# Substitutions in a minibinder against MqsR

The target is MqsR, the motility quorum-sensing regulator, from Myxococcota; the sequence may represent one domain of the protein.

Target sequence: MEKRTPTYDLEGFRQEFCSAKALRMTRTAQDTGLQLGLTLQDVVQVVQSMKRAHFSKSMTSHANHRIWQDVYHVPWGSVLLYVKLTVDDRGRLILSMKEK

Starting minibinder, 87 residues: MSKVEKAVKKLLRSMKFYFEIKKISGDEEFLKKLKQSQGSTLLKLIKKYGVTFEEIEKEFYKKVKSKKARKLYREVKKYYKKIKKKQ

Structure prediction before any mutation:
Amino acid sequence: MEKRTPTYDLEGFRQEFCSAKALRMTRTAQDTGLQLGLTLQDVVQVVQSMKRAHFSKSMTSHANHRIWQDVYHVPWGSVLLYVKLTVDDRGRLILSMKEK
Amino acid sequence: MSKVEKAVKKLLRSMKFYFEIKKISGDEEFLKKLKQSQGSTLLKLIKKYGVTFEEIEKEFYKKVKSKKARKLYREVKKYYKKIKKKQ
């Protein structure tokens, strides 16, 4: 299922992920960071640079139809990042990221 | 900065990311998969910057004295060579 409005508050994510130690990332995001040569501080800056204008869609997780994922297309240097803002199974804010 | 220096800078950033994850993860199987992925990263850097493996290795050892970083590099090199053999 998809919708054209965000499920999660972007400012809440920016406030939560304000430092490298505060990041919660999927294993996919961790591998993407490693592949692109990002640091954890770079990932913090990706989140801090996100704007509502980057929002693409909100969609339910394929693995769990009760969990929504907000998709943003975020410019970063010469690449475009596919960033998902969502929650883990404990309801904590979590970030996924791939090169688009 | 030279092409080789740019490639090594990216490799070092990737290695720093690995160590940051290692501080917060106890999942040794996942950490091994990340090191394997760094083998692919090394291959991509060689292609992206149009340099040789030997040039990167020479520059890496010139710039990096840390025993920890050199140990990780040797593991990454092994995975890189495995990927090359399969291609």
């Amino acid at each position: 299922m998809e919708k054209r409005t965000p499920t999660y508050d972007l400012e809440g994510f920016r406030q939560e992920f304000c430092s490298a130690k505060a990041l919660r990332m999927t294993r996919t995001a961790q591998d993407t960071g490693l592949q692109l040569g990002l640091t954890l501080q770079d990932v913090v800056q990706v989140v801090q640079s996100m704007k509502r204008a980057h929002f693409s869609k909100s969609m339910t997780s394929h693995a769990n139809h009760r969990i929504w994922q907000d998709v943003y297309h975020v410019p970063w240097g010469s690449v475009l990042l596919y960033v998902k803002l969502t929650v883990d199974d404990r309801g904590r804010l979590i970030l996924s990221m791939k090169e688009k | 900065m030279s092409k080789v220096e740019k490639a090594v800078k990216k490799l070092l950033r990737s290695m720093k990311f690995y160590f940051e994850i290692k501080k917060i993860s106890g999942d040794e199987e996942f950490l091994k998969k990340l090191k394997q992925s760094q083998g692919s990263t090394l291959l991509k850097l060689i292609k992206k910057y149009g340099v040789t493996f030997e040039e990167i290795e020479k520059e890496f050892y010139k710039k990096v004295k840390s025993k920890k970083a050199r140990k990780l590099y040797r593991e990454v090199k092994k995975y890189y060579k495995k990927i090359k053999k399969k291609q």

The site runs from the target's Met25 to Asp42, taking in a helix, a loop at Gly37 to Thr39, and the next helix. All structures and outcomes here are model predictions, untested by experiment. Each variant is compared with the reference, the best design so far.

## L34V

Would dropping L34V from the panel mean missing a better binder?

Prediction: No, modelled binding declines. Valine shortens a side chain in the binder's second helix, but neither design docks convincingly, so the comparison is uncertain and contacts cannot explain it.

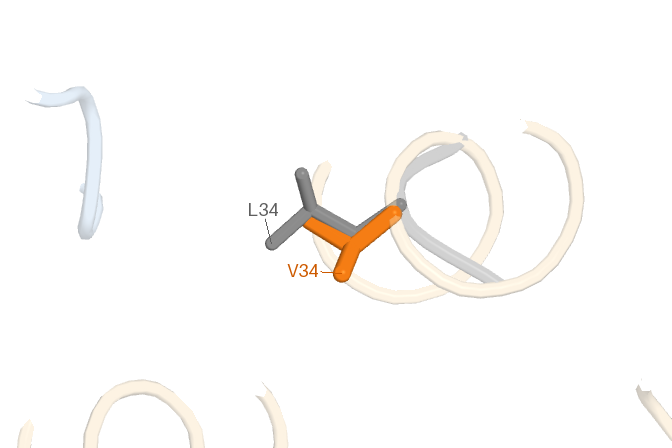
L34V, with the old binder overlaid on the new pose: old side chains are gray, new ones orange and target residues blue, though none is near enough to appear here. Each close-up shows one of several predicted models, with close polar atoms joined by dashes; the text follows the consensus of the predictions, so the two can differ.

## K10L and R13I

If K10L and R13I were the only differences from the reference, would binding remain the same?

Prediction: No, it is expected to decrease. Two positive side chains on the binder's first helix become hydrophobic. Again neither design has a reliable pose, leaving the cause unclear.

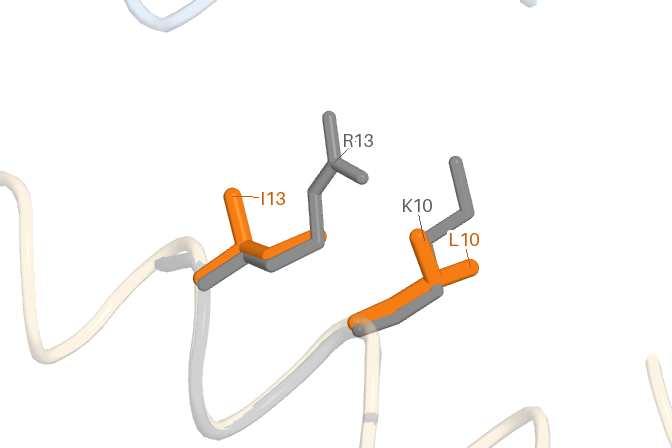
R13I and K10L, with the old binder overlaid on the new pose and no target residue in range.

## E20Q and Q38A

Assume E20Q and Q38A are introduced. Is binding predicted to drop?

Prediction: No, it rises sharply in the model, and a credible pose appears. The binder's Gln20, in the first helix, lies against target Leu40 and hydrogen-bonds to its backbone. Ala38, in the second helix, only grazes target Leu34. Removing a charge or trimming a side chain could each help, and the pair becomes part of the reference.

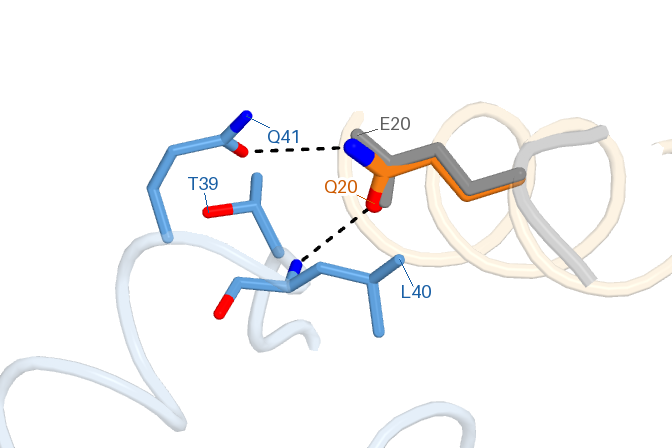
E20Q beside target Thr39, Leu40 and Gln41.

## K10R

With K10R, is binding tightened or loosened?

Prediction: Tightened, by the look of the model. The binder's Lys10 only brushes target Leu36 and Gly37, whereas Arg10 hydrogen-bonds to the Leu36 backbone. Arginine's longer reach and multiple donors probably suit this end of the target helix. The binder's Gln20 also gains contact with target Thr39. K10R is carried forward.

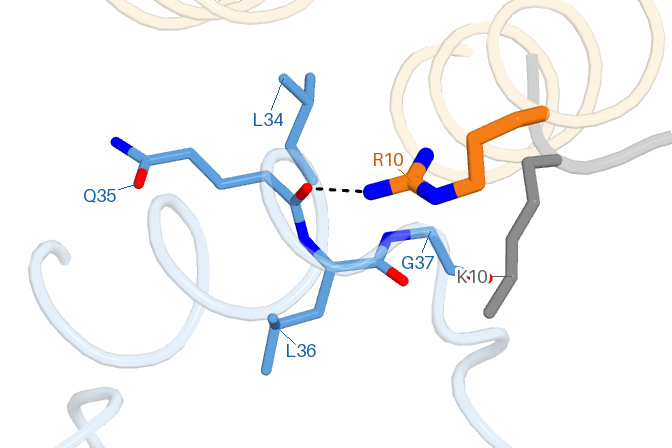
K10R near target Leu34, Gln35, Leu36 and Gly37.

## L34K

Would leaving out L34K mean missing a better binder?

Prediction: No, computed binding falls steeply. The binder's Leu34 rests against the target's own Leu34, and with lysine the pose becomes unreliable. A charge probably fits this hydrophobic contact poorly.

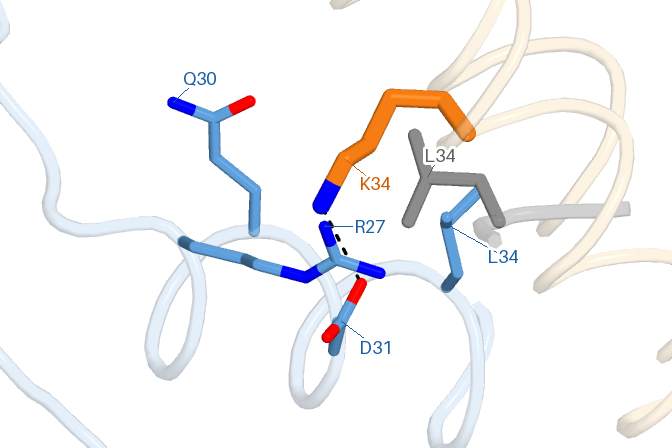
L34K with target Arg27, Gln30, Asp31 and Leu34.

## Q20I and D27W

With Q20I and D27W as the only differences, would binding stay the same?

Prediction: No, a large decrease is expected, with no dependable pose. In the reference, the binder's Gln20 hydrogen-bonds to the target Leu40 backbone, and its loop residue Asp27 forms a salt bridge with target Arg27. Neither replacement can reproduce that chemistry, so either may be responsible.

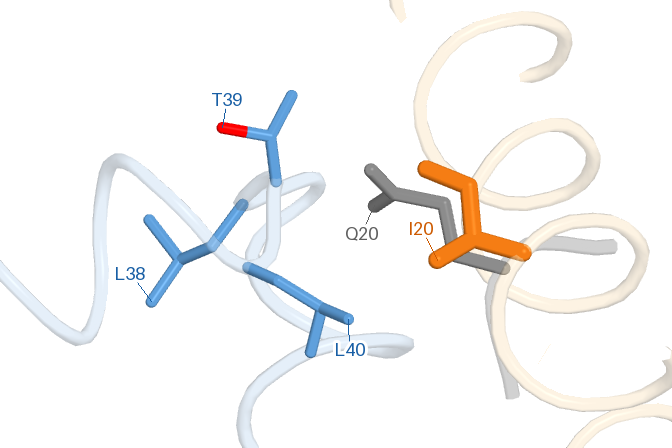
Q20I, overlaid on the earlier pose, by target Leu38, Thr39 and Leu40.

## Y61F

Assume Y61F is introduced. Is binding predicted to drop?

Prediction: No, it should stay about level. This position in the binder's third helix makes no lasting target contact with or without its hydroxyl. The reference stands.

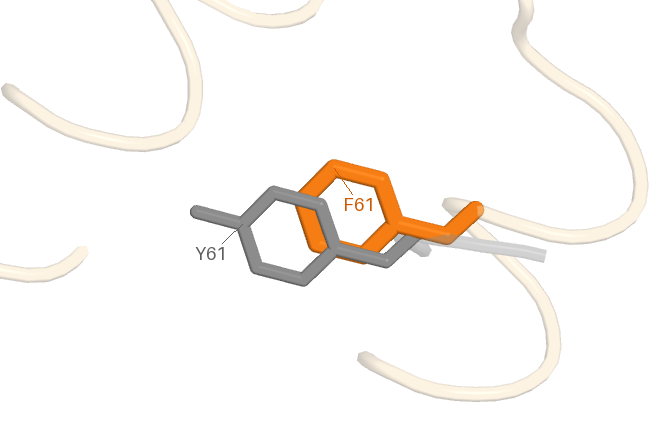
Y61F, with no target residue close enough to draw.

## S14N and F17I

Do S14N and F17I tighten or loosen binding?

Prediction: They loosen it greatly in the model. In the binder's first helix, Ser14 hydrogen-bonds to the target Leu34 backbone, while Asn14 hardly reaches that residue. The binder's Phe17 covers target Gln30, Gly33, Leu34 and Leu38 to Leu40; Ile17 gains Gly37 but loses Gln30, Gly33 and Leu40. Both the missing bond and the altered packing could matter.

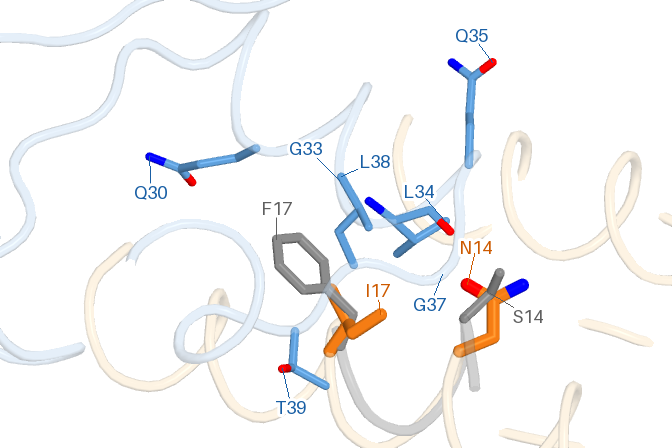
F17I and S14N among target Gln30, Gly33, Leu34, Leu38 and Thr39.

## Q20E

Would dropping Q20E mean missing a better binder?

Prediction: No, modelled binding is about the same. The binder's Glu20 loses touch with target Thr39 but keeps the packing and backbone hydrogen bond at Leu40. Gln20 stays, yet this tolerated reversal suggests that Q38A may have driven the earlier gain, although Arg10 has arrived since.

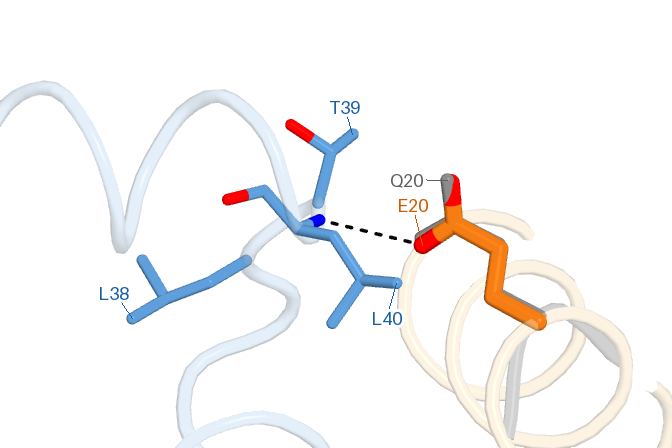
Q20E beside target Leu38, Thr39 and Leu40.

## F17L and F30V

If only F17L and F30V were changed, would binding remain the same?

Prediction: No, it is expected to decrease. The binder's Leu17 keeps much of the phenylalanine's footprint but misses target Gln30 and Leu38. In its second helix, Phe30 lies against target Arg27 and Gln30, whereas Val30 merely skims Gln30. The salt bridge from binder Asp27 also disappears, so the smaller side chains seem to leave this edge poorly supported.

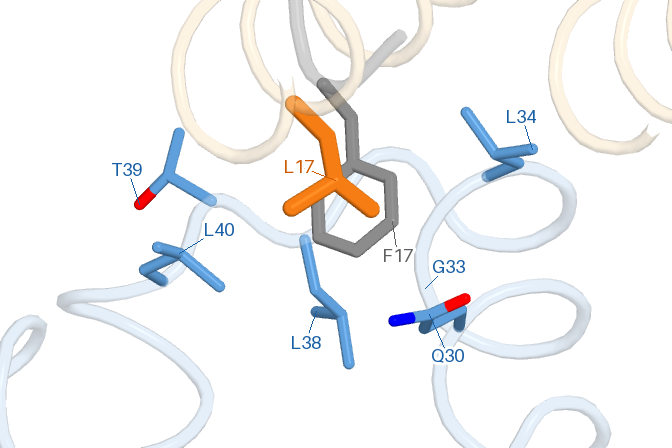
F17L facing target Gln30, Gly33, Leu34 and Leu38 to Leu40.

## F17L and K44E

Assume F17L and K44E are introduced. Is binding predicted to drop?

Prediction: No, it holds roughly level in the model, and the reference is retained. The binder's Leu17 packs as it does in the previous variant, while K44E, in the second helix, removes only a glancing contact with target Gln35. Leucine appears tolerable, which points to F30V as the likelier cause of the previous decline.

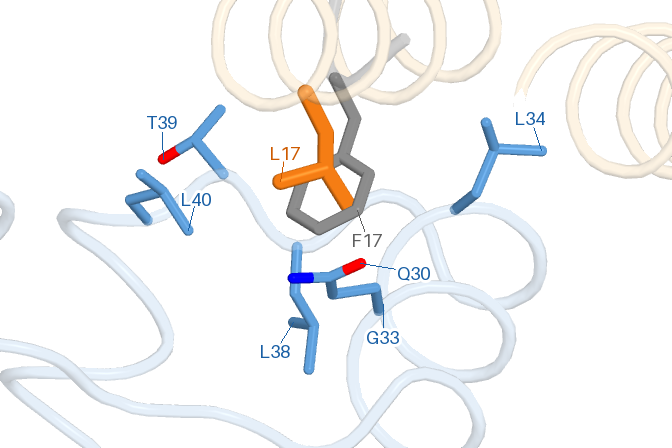
F17L against target Gly33, Leu34, Thr39 and Leu40, with Gln30 and Leu38 also drawn.

## F17M and I83A

With F17M and I83A, is binding tightened or loosened?

Prediction: Tightened, going by the model. The binder's Met17 gives up target Gln30 but keeps Gly33, Leu34 and Leu38 to Leu40, and its neighbor Tyr18 now meets target Leu34. Flexible methionine may fit this patch better than a rigid ring. Position 83, in the binder's fourth helix, has no steady target contact either way, though an indirect effect is possible. Both substitutions join the reference.

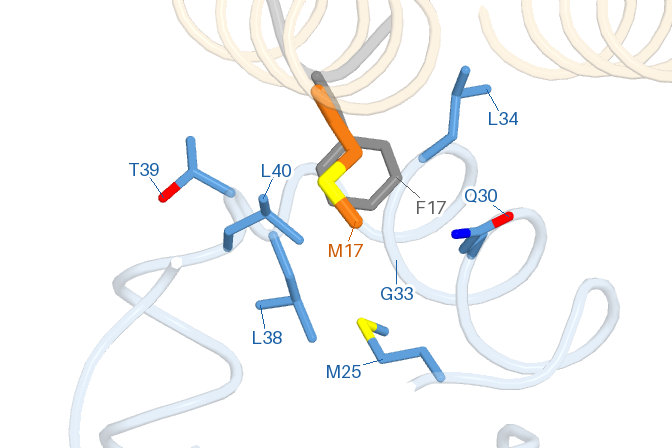
F17M with target Met25, Gln30, Gly33, Leu34 and Leu38 to Leu40.

## S14Q and Y18V

Would setting aside S14Q and Y18V mean missing a better binder?

Prediction: No, computed binding is much weaker. The binder's Gln14 preserves serine's hydrogen bond to the target Leu34 backbone, but Val18 scarcely reaches the leucine that Tyr18 covers. Binder Met17 also loses target Leu38. Reduced packing is a plausible cause, though the extra bulk at position 14 may contribute.

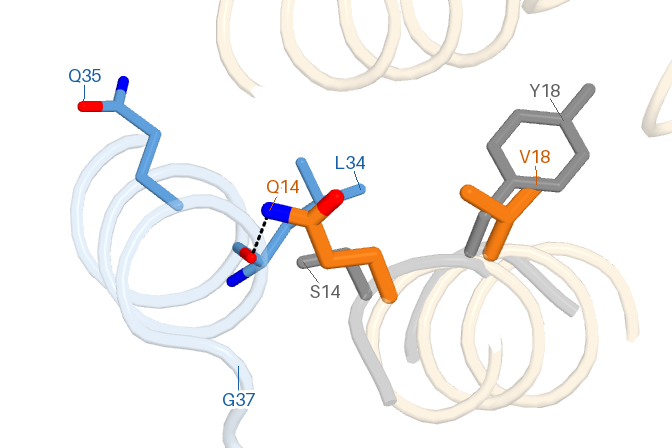
S14Q and Y18V around target Leu34, Gln35 and Gly37.

## K16I and L34Y

If K16I and L34Y were the only differences, would binding be unchanged?

Prediction: No, it is expected to fall sharply, and the pose becomes uncertain. In the reference, the binder's first-helix Lys16 leans on target Thr39, and its Leu34 on target Asp31 and Leu34. Tyrosine may be too bulky there, but its effect cannot be separated from that of K16I.

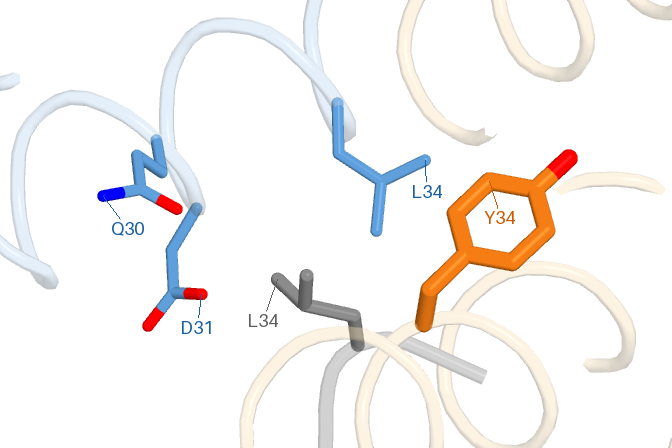
L34Y near target Gln30, Asp31 and Leu34.

## I21N

Assume I21N is introduced. Is binding predicted to drop?

Prediction: Yes, a large drop is predicted. The binder's Ile21, in the first helix, packs against target Gln30, and with asparagine no convincing pose remains. A hydrophobic side chain probably supports this contact, and perhaps the binder's own fold.

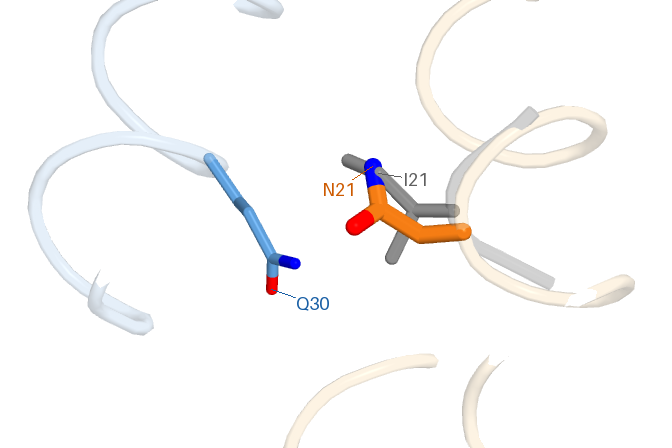
I21N, overlaid on the earlier pose, next to target Gln30.

## Y18K and D27E

Do Y18K and D27E tighten or loosen binding?

Prediction: They appear to loosen it greatly, leaving no trustworthy modelled pose. Lysine replaces the binder's ring against target Leu34 with a charged chain. Glutamate keeps the binder loop's negative charge but may misplace it relative to target Arg27. Either could account for the loss.

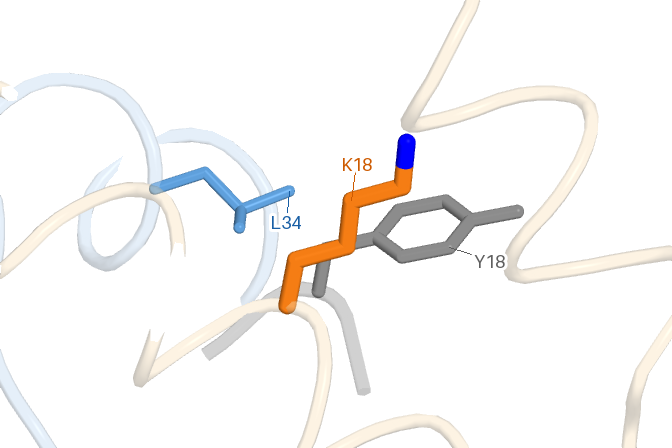
Y18K beside target Leu34.

## K16N and F30E

Would omitting K16N and F30E mean missing a better binder?

Prediction: No, modelled binding declines steeply. The binder's Asn16 retains little of lysine's contact with target Thr39. Its Glu30 hydrogen-bonds to target Gln30 but lacks phenylalanine's packing on Arg27. That arginine loses its salt bridge to binder Asp27 and ends up near the like-charged binder Lys33. The new hydrogen bond seems insufficient compensation.

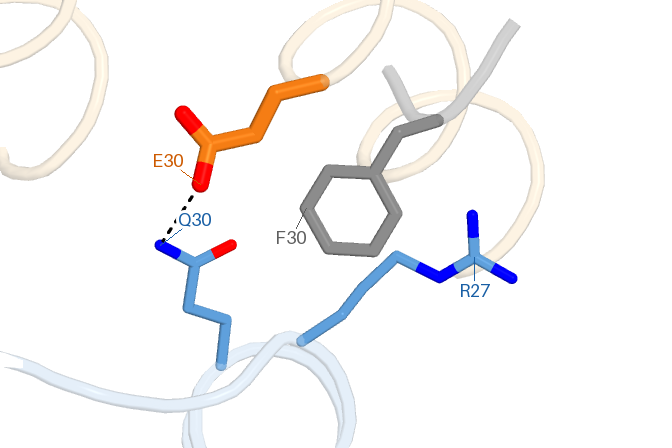
F30E with target Arg27 and Gln30.

## R10Y and I21A

With R10Y and I21A as the only differences, would binding remain the same?

Prediction: No, a large decrease is expected, without a reliable pose. In this reference, the binder's Arg10 hydrogen-bonds to the target Gln35 backbone and rests on Leu36. Tyrosine lacks its charge and flexibility, while Ala21 offers less surface to target Gln30 than isoleucine does. Both positions have proved sensitive alone, so both may contribute.

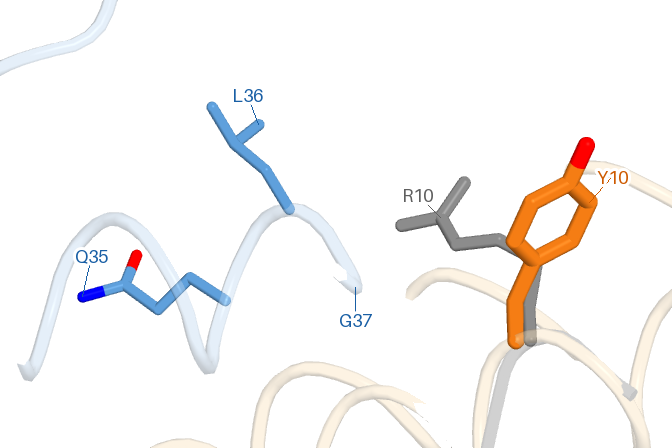
R10Y, overlaid on the earlier pose, by target Gln35, Leu36 and Gly37.

## What this target wants

The best design overall carries K10R, F17M, E20Q, Q38A and I83A. It has a confidently modelled interface and is predicted to bind far better than the start.

Final sequence: MSKVEKAVKRLLRSMKMYFQIKKISGDEEFLKKLKQSAGSTLLKLIKKYGVTFEEIEKEFYKKVKSKKARKLYREVKKYYKKAKKKQ

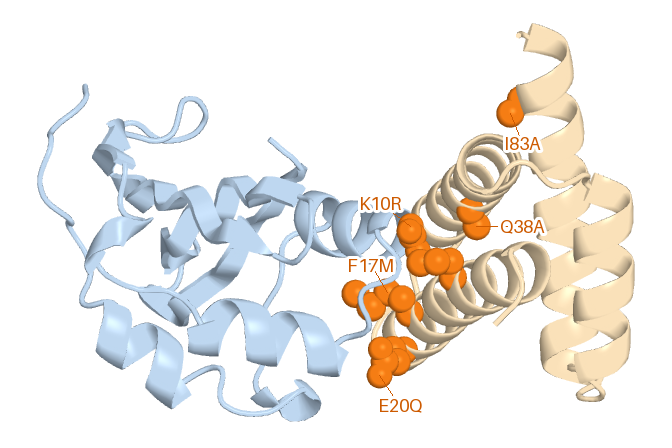
The final complex, with the target pale blue, the binder pale orange and side chains that differ from the start shown as orange spheres.

The predictions favor a hydrophobic center around target Leu34 and the nearby loop. On the binder, that means methionine at 17 (phenylalanine and leucine are also workable), tyrosine at 18 and leucine at 34. Binder Ile21 and Phe30 extend the packing to target Gln30, with Phe30 also reaching Arg27. The small Ala38 appears worth keeping.

Around this center, the models favor hydrogen bonds to the target backbone, made by the binder's Arg10, Ser14 and either glutamine or glutamate at 20. Binder Arg13 bonds to the target Gly37 backbone and pairs with Asp42, and binder Asp27 pairs with target Arg27. Binder Lys16 rests on target Thr39, while binder Ser37 hydrogen-bonds to target Asp31.

The clearest things to avoid, each predicted from a single substitution, are lysine at binder position 34 and asparagine at 21. Paired substitutions also caution against smaller or charged side chains at 18 and 30, and against disturbing Asp27.